# Fitting a nanobody to a DUF4327 family protein

A phenylalanine with glutamates for neighbours marks the binding site on this target, a DUF4327 family protein from Oscillatoriales. Every structure and binding effect described here is computed, not measured.

Target sequence: MTQQVIHPMVKMQRQVRSLVESNLIKPSDSLWKIALLYGDEWPHWKKELLEFGFTTQDPISDLLAVEAWEEE

Starting nanobody: QVQLVESGGGLVQAGGSLRLSCGASGTGYNVNPNGWYRQASGKQRELVASISRKGRKAYADSVKGRFTISRDNAKNTVYLQMNSLKPEDTAVYYCKANDTNYDDALHYWGQGTQVTVSS

This is the structural model for those sequences.
């Protein structure tokens, strides 16, 4: 069994996907909506999104569409 | 006004390759091209790949393993190498950039370049 290495953005995706599956947010919602879920941690997660080229006006579906995250 | 200029699209047979390029024109060094999206006829625009200024990359499931995003920071240009093309990849491909000013909530789209993959 391969041990999974969890990229920080995969962790965010999982948290956000769980909220979508629970109907608390929609894939069409703006990424801004997840700021309310992170409170004091939002500045960190906003920075991570921006580093990968997402803006807070982008839909949540763009974040959830990512299958591979690569560091360089 | 900033303009993003895409190039490299065209008609190609399935299994073939294309390389797309996107650069910012004008005097706006604040503009950071950082991603590719595509829109097939009758469908919503969808993420293909994104890349940060430091080379961190994200890929959509549908293109993982076949497409590679890259950038040349000296030219402020992003590229999309598309290999093993399929008819399902037929779409208009759009470059996206964000504004690197103090508030990074803004983004810009290019005019689009058509990619057509024949079976």
């Amino acid at each position: 069994m391969t041990q999974q290495v969890i990229h920080p953005m995969v962790k965010m995706q999982r948290q956000v996907r769980s909220l979508v599956e629970s109907n608390l947010i929609k894939p069409s919602d703006s990424l801004w909506k997840i700021a309310l879920l992170y409170g004091d941690e939002w500045p960190h997660w906003k920075k991570e999104l921006l580093e990968f080229g997402f803006t807070t006006q982008d839909p949540i579906s763009d974040l959830l569409a990512v299958e591979a995250w690569e560091e360089e | 006004q900033v303009q993003l200029v895409e190039s490299g699209g065209g008609l190609v047979q399935a299994g073939g390759s294309l390389r797309l390029s996107c650069g910012a024109s004008g005097t706006g060094y604040n503009v950071n091209p950082n991603g590719w999206y595509r829109q097939a006829s009758g469908k919503q625009r969808e993420l293909v790949a994104s890349i940060s200024r430091k080379g961190r990359k994200a890929y959509a499931d549908s293109v993982k393993g076949r497409f590679t995003i890259s950038r040349d920071n000296a030219k402020n240009t992003v590229y999309l190498q598309m290999n093993s093309l399929k008819p399902e990849d037929t779409a208009v491909y759009y470059c996206k950039a964000n504004d690197t000013n103090y508030d990074d909530a803004l983004h810009y789209w290019g005019q689009g370049t058509q990619v057509t993959v024949s079976s």

Numbering runs sequentially along each chain, not by an antibody scheme. Residues belong to the nanobody unless labelled as the target's.

At the start, R56 in CDR2 lies against that phenylalanine, target F52, and forms salt bridges with target E48 and E71. The backbones of K57 and Y59 pair with a target strand, while CDR3 reaches target L50, T55 and D58.

## Candidate 1

Q: Do S52R, G55P and Y59R undermine what the starting design already does well?

A: Yes, predicted binding is far worse. Originally, S52 hydrogen-bonds to the backbone of target E51, and Y59 rests on target A68 and E70. The variant cannot be placed reliably, so its contacts are unknown and none of these CDR2 edits can be singled out. The starting design stays.

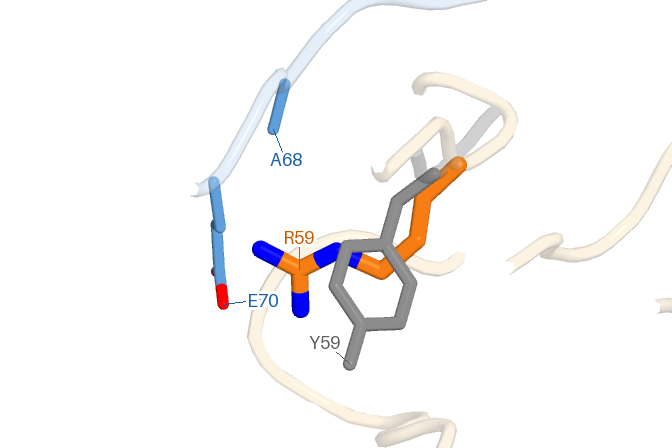
Y59R is laid onto the earlier pose near target A68 and E70, with the old side chain gray, the new one orange and target residues blue. These views use one predicted model apiece and draw its polar contacts as dashes; the description keeps to bonds found in a majority of the models.

## Candidate 2

Q: Do D104G and L106S improve complementarity with the target?

A: No, predicted binding is about unchanged. In CDR3, position 104 trades contact with target L50 for a backbone hydrogen bond to target T56, while 106 remains peripheral. D103 gains a salt bridge with target K46. Gains and losses may cancel, and neither edit is kept.

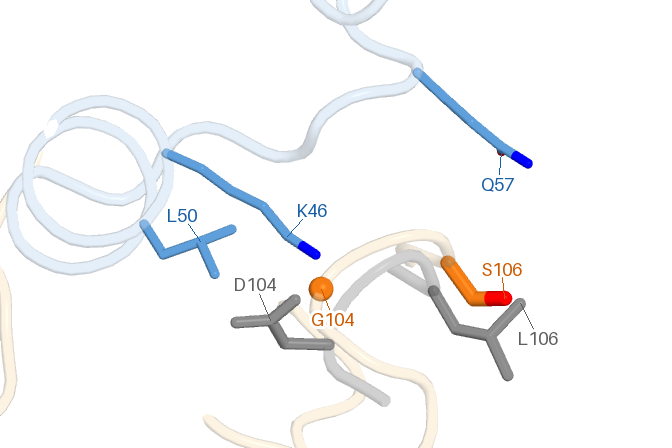
D104G and L106S are shown with target K46, L50 and Q57.

## Candidate 3

Q: I51V, Y59H and D104E: good idea or bad idea for binding?

A: Bad idea; predicted binding drops. In CDR2, V51 loses a faint contact with target F52, and H59 keeps the backbone pairing but no longer rests on target A68 and E70. E104 gives up target L50. The lost packing may outweigh a new salt bridge from K54 to target E51. The edits are discarded.

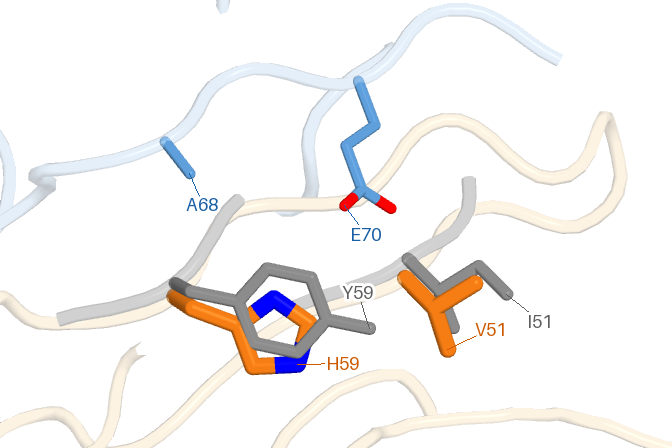
Y59H and I51V appear beside target A68 and E70.

## Candidate 4

Q: Suppose someone swaps in P33A, N98T and H107A. Is that an upgrade?

A: Yes, a large predicted upgrade. In CDR3, T98 settles against target G53, whose backbone also gains a hydrogen bond from K96. A33 in CDR1 only brushes the target. A107 gives up histidine's hydrogen bonds to target T55 and D58, and those from Y37 and S52 disappear too.

Glycine leaves its backbone accessible, so a closer fit at target G53 may repay these losses, though no edit is tested alone. All three enter the best design so far.

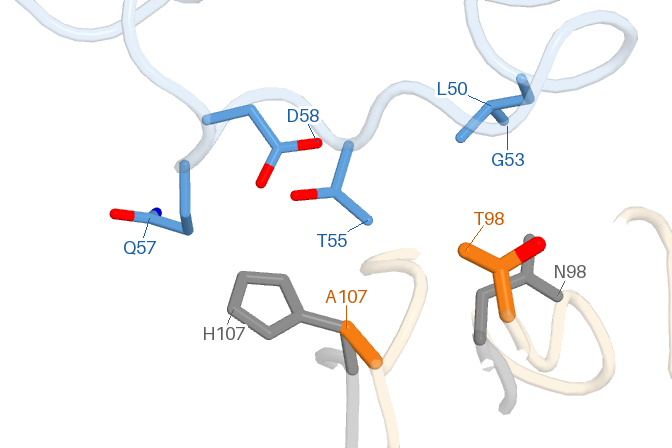
H107A and N98T are drawn with target L50, G53, T55, Q57 and D58.

## Candidate 5

Q: Is binding enhanced by A58F and D103F?

A: No, it is greatly diminished in the prediction. A58 in CDR2 already nestles against target F52, V66 and W69. Phenylalanine also reaches target F54, but framework L47 loses that same partner, which suggests crowding. In CDR3, F103 loses a backbone hydrogen bond to target K46. Neither edit is retained.

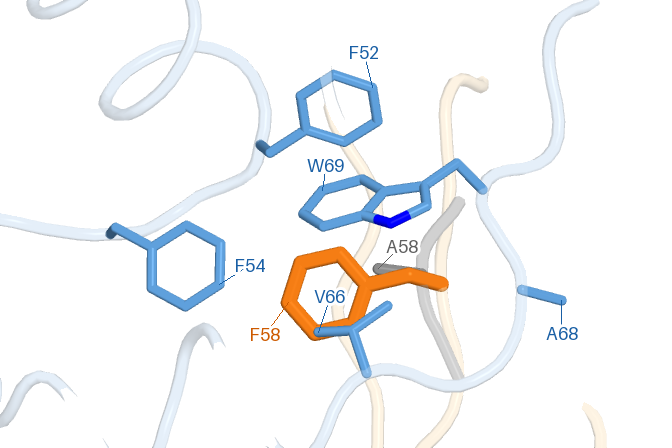
A58F is shown among target F52, F54, V66, A68 and W69.

## Candidate 6

Q: Do N32I, R56K and A105T undermine the best design so far?

A: Yes, modelled binding weakens. R56 here bridges to target E48, E51 and E71, whereas lysine keeps only the bridge to target E48. Arginine's broad charged group probably spans this acidic cluster better. In CDR1, I32 replaces a hydrogen bond to target L50 with packing, and T105 in CDR3 also reaches that leucine. The set is dropped.

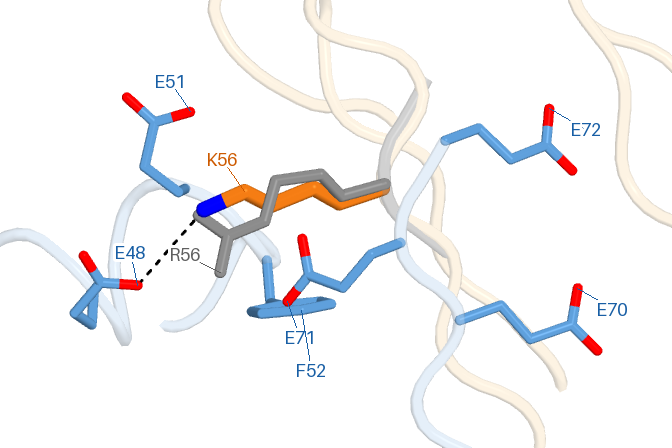
R56K appears with target E48, E51, F52 and E71.

## Candidate 7

Q: Do G55N and A58V make the interface more complementary?

A: No, predicted binding worsens. Within CDR2, N55 gains contact with target E72, and V58 meets the same partners as alanine. Farther away, T98 loses its packing against target G53. Added bulk may shift how the nanobody sits, and both edits are left behind.

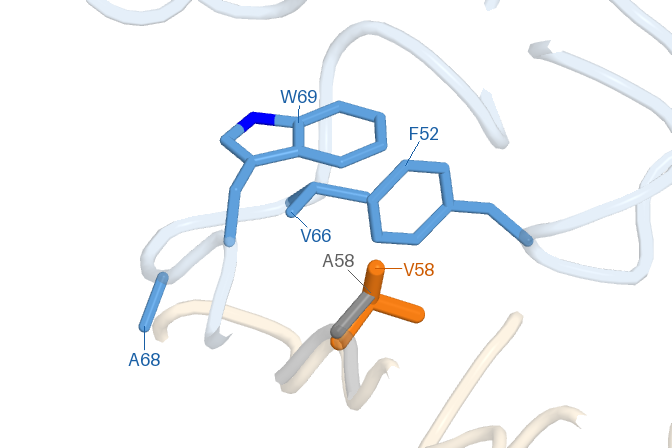
A58V is drawn beside target F52, V66, A68 and W69.

## Candidate 8

Q: Are S52V and K54L a good idea or a bad one?

A: A bad one; computed binding falls sharply. V52 presses on target E51 and F52, where serine made little contact, but T98 again comes away from target G53. Position 54, also in CDR2, only grazes target E72 before and after. These contacts do not explain so large a drop. Neither edit stays.

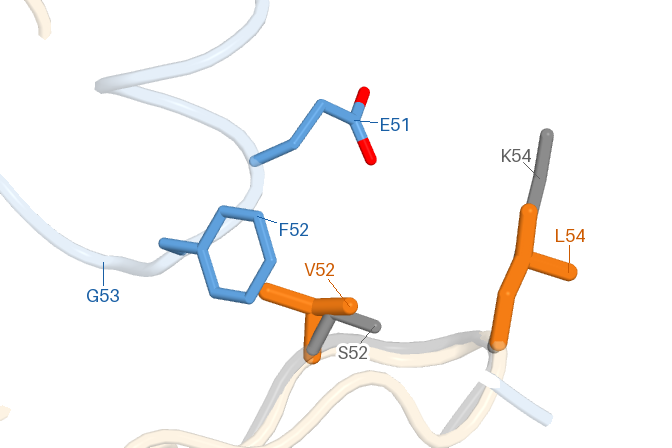
S52V and K54L are shown with target E51, F52 and G53.

## Candidate 9

Q: Suppose S52N, Y59M, D103V and A105V go in together. Is that an upgrade?

A: No, the prediction is more of a wash. N52 gains hydrogen bonding to target E51, and V105 adds contact with target L50. M59 preserves the backbone pairing without tyrosine's packing, and V103 lets go of target K46. The gains plausibly offset the losses, and the best design so far stands.

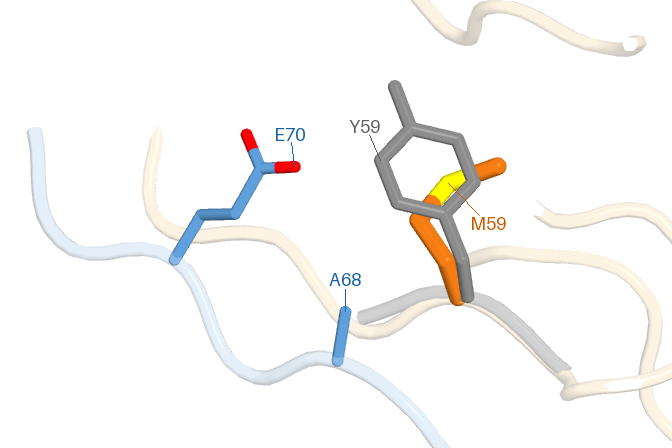
Y59M appears next to target A68 and E70.

## Candidate 10

Q: Is binding enhanced by R53S and A105G?

A: Yes, predicted binding is enhanced. Position 53 in CDR2 has no lasting target contact either way, and G105 loses alanine's packing against target T55. The gains lie elsewhere in CDR3: T98 hydrogen-bonds to the backbone of target G53, D103 forms a salt bridge with target K46, and D104 pairs backbones with target T56. Glycine's flexibility may let the loop settle. Both edits are carried forward.

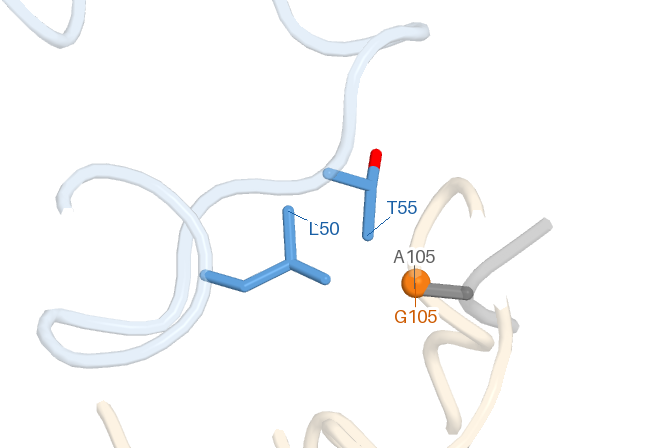
A105G is shown with target L50 and T55.

## Candidate 11

Q: Do G55E, K57N, Y59H and D103S undermine what already works?

A: Yes, severely, according to the prediction. N57 and H59 maintain the backbone pairing, but tyrosine's contact with target A68 and E70 is gone. S103 cannot form aspartate's salt bridge with target K46, although D104 picks one up. G55E and K57N also make CDR2 more negative beside an acidic stretch of the target, which may contribute. All are rejected.

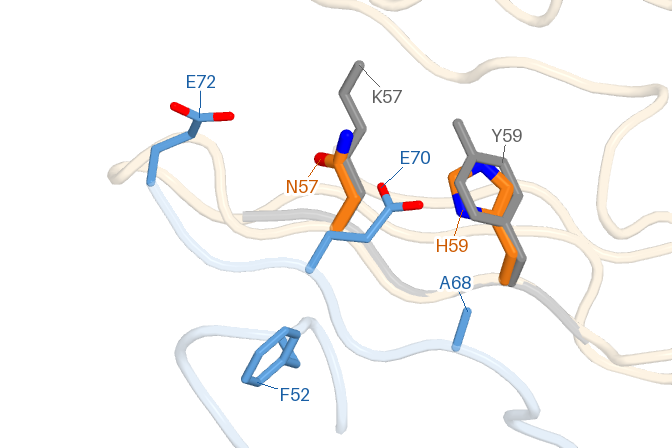
Y59H and K57N are drawn with target F52, A68, E70 and E72.

## Candidate 12

Q: Do R56E, Y59K and D104T improve complementarity?

A: No, modelled binding is far worse. E56 still touches target F52, but loses the salt bridges and puts negative charge near target E71. K59 lacks tyrosine's packing, and T104 loses aspartate's hold on target T56. Charge reversal is a likely cause, though it is not isolated. Nothing is kept.

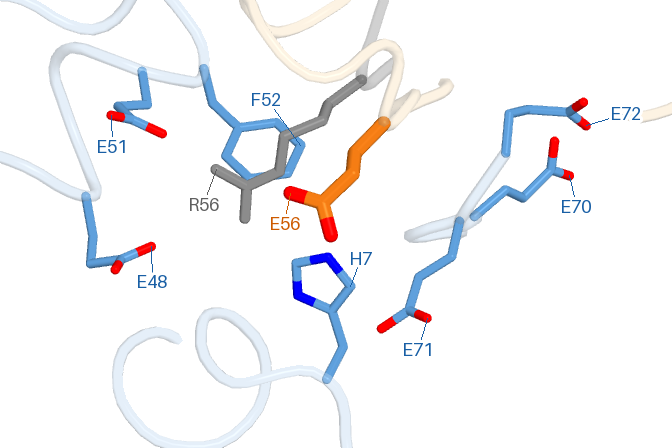
R56E appears among target residues including E48, E51, F52 and E71.

## Candidate 13

Q: G55N, R56L, D103Y and G105A: good idea or bad?

A: Bad; expected affinity drops steeply. L56 preserves packing against target F52 and E71 but cannot form salt bridges, and Y103 loses the bridge to target K46. With alanine back at 105, the hydrogen bonds from T98 and D104 to the target's backbone vanish. New contacts, including N55 against target E72, apparently cannot compensate. The edits are set aside.

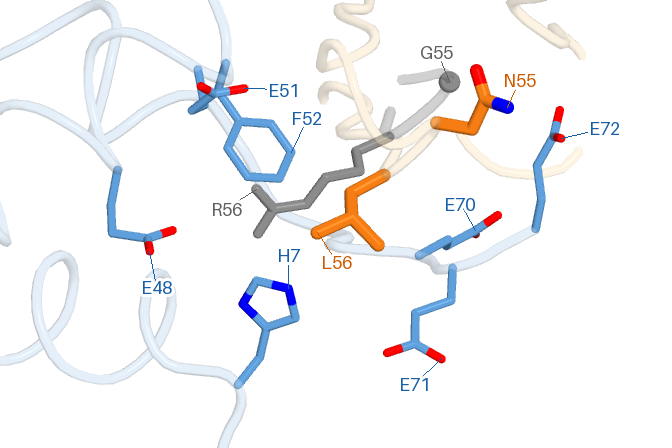
R56L and G55N are shown near target E48, E51, F52, E71 and E72.

## Candidate 14

Q: Would swapping in D104G and G105H be an upgrade?

A: No, it is a predicted downgrade. G104 loses the hydrogen bonds to target T56, H105 only skims the surface, and T100 leaves target L50. D104G is tolerated in candidate 2, so either aspartate matters more once it engages target T56, or histidine disturbs the loop, or both. Neither edit is adopted.

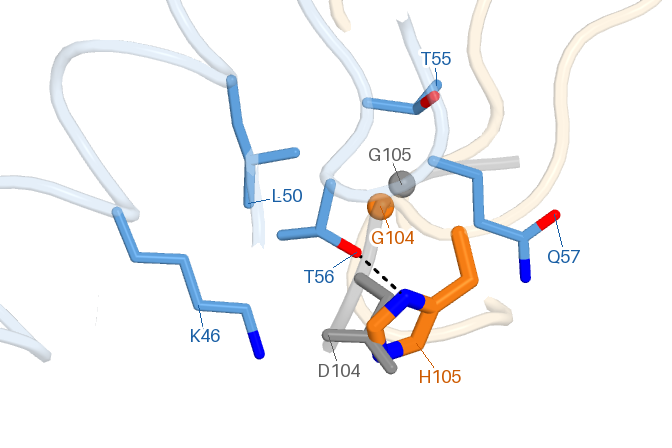
D104G and G105H appear with target K46, L50, T55, T56 and Q57.

## Candidate 15

Q: Is binding enhanced by G105A and A107D?

A: No, computed binding is much diminished. A105 reaches target L50 and D107 hydrogen-bonds to target T55, but the new carboxylate sits near target D58. T98 and D104 lose their bonds to the target's backbone, as in candidate 13, which shares G105A. Repulsion and a less flexible CDR3 may both contribute. The pair is discarded.

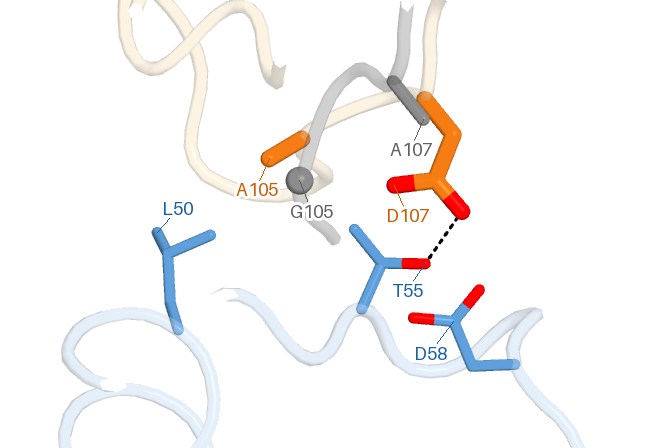
A107D and G105A are drawn beside target L50, T55 and D58.

## Candidate 16

Q: Do N32Y, N34M, K54S and L106I undermine the best design so far?

A: No, they build on it, and predicted binding improves. Positions 32 and 34 in CDR1 have no persistent target contact before or after, while 54 in CDR2 and 106 in CDR3 stay at the fringe. D104 gains a salt bridge with target K46 as D103 loses its backbone hydrogen bond there. The contacts leave the gain largely unexplained. All four edits are kept.

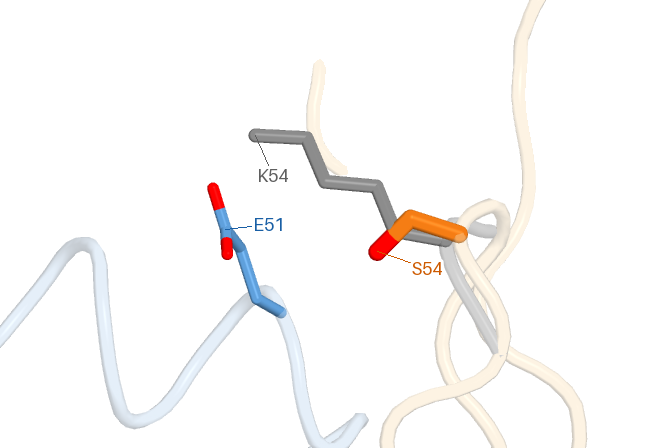
K54S is shown with target E51.

## What this target wants

Candidate 16 is the best design overall, with far better predicted binding than the start. It carries N32Y, P33A, N34M, R53S, K54S, N98T, A105G, L106I and H107A.

Final nanobody: QVQLVESGGGLVQAGGSLRLSCGASGTGYNVYAMGWYRQASGKQRELVASISSSGRKAYADSVKGRFTISRDNAKNTVYLQMNSLKPEDTAVYYCKATDTNYDDGIAYWGQGTQVTVSS

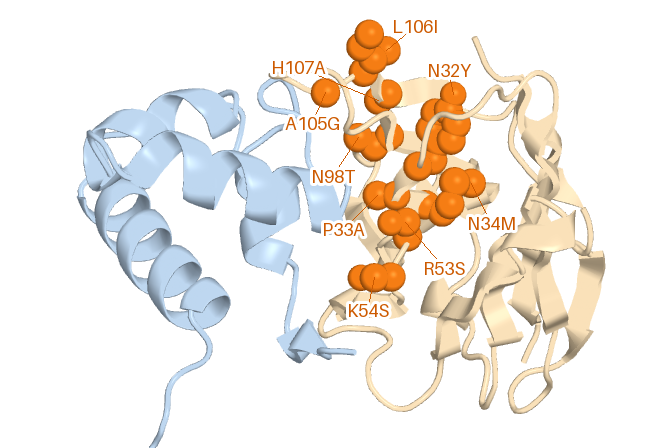
The final complex has the target in pale blue and the nanobody in pale orange, with side chains that differ from the start as orange spheres.

Because the edits come in groups, preferences at single positions are inferences. In CDR2, the predictions favor arginine at 56, covering target F52 and pairing with target E48, E51 and E71. They favor a small alanine at 58 against target F52, V66 and W69. The backbones of 57 and 59 bind the target strand, with tyrosine at 59 adding packing, although methionine is tolerated in one combination. Framework L47 covers target F54, and K64 pairs with target E67.

In CDR3, the predictions favor lysine at 96 opposite target D58, a compact threonine at 98 against target G53, and aspartates at 103 and 104 near target K46. Glycine at 105 and alanine at 107 appear to leave room for that arrangement.

They disfavor combinations that add bulk at 55 or 58, replace R56 or G105, or place an acidic side chain at 56 or 107, beside the target's own carboxylates.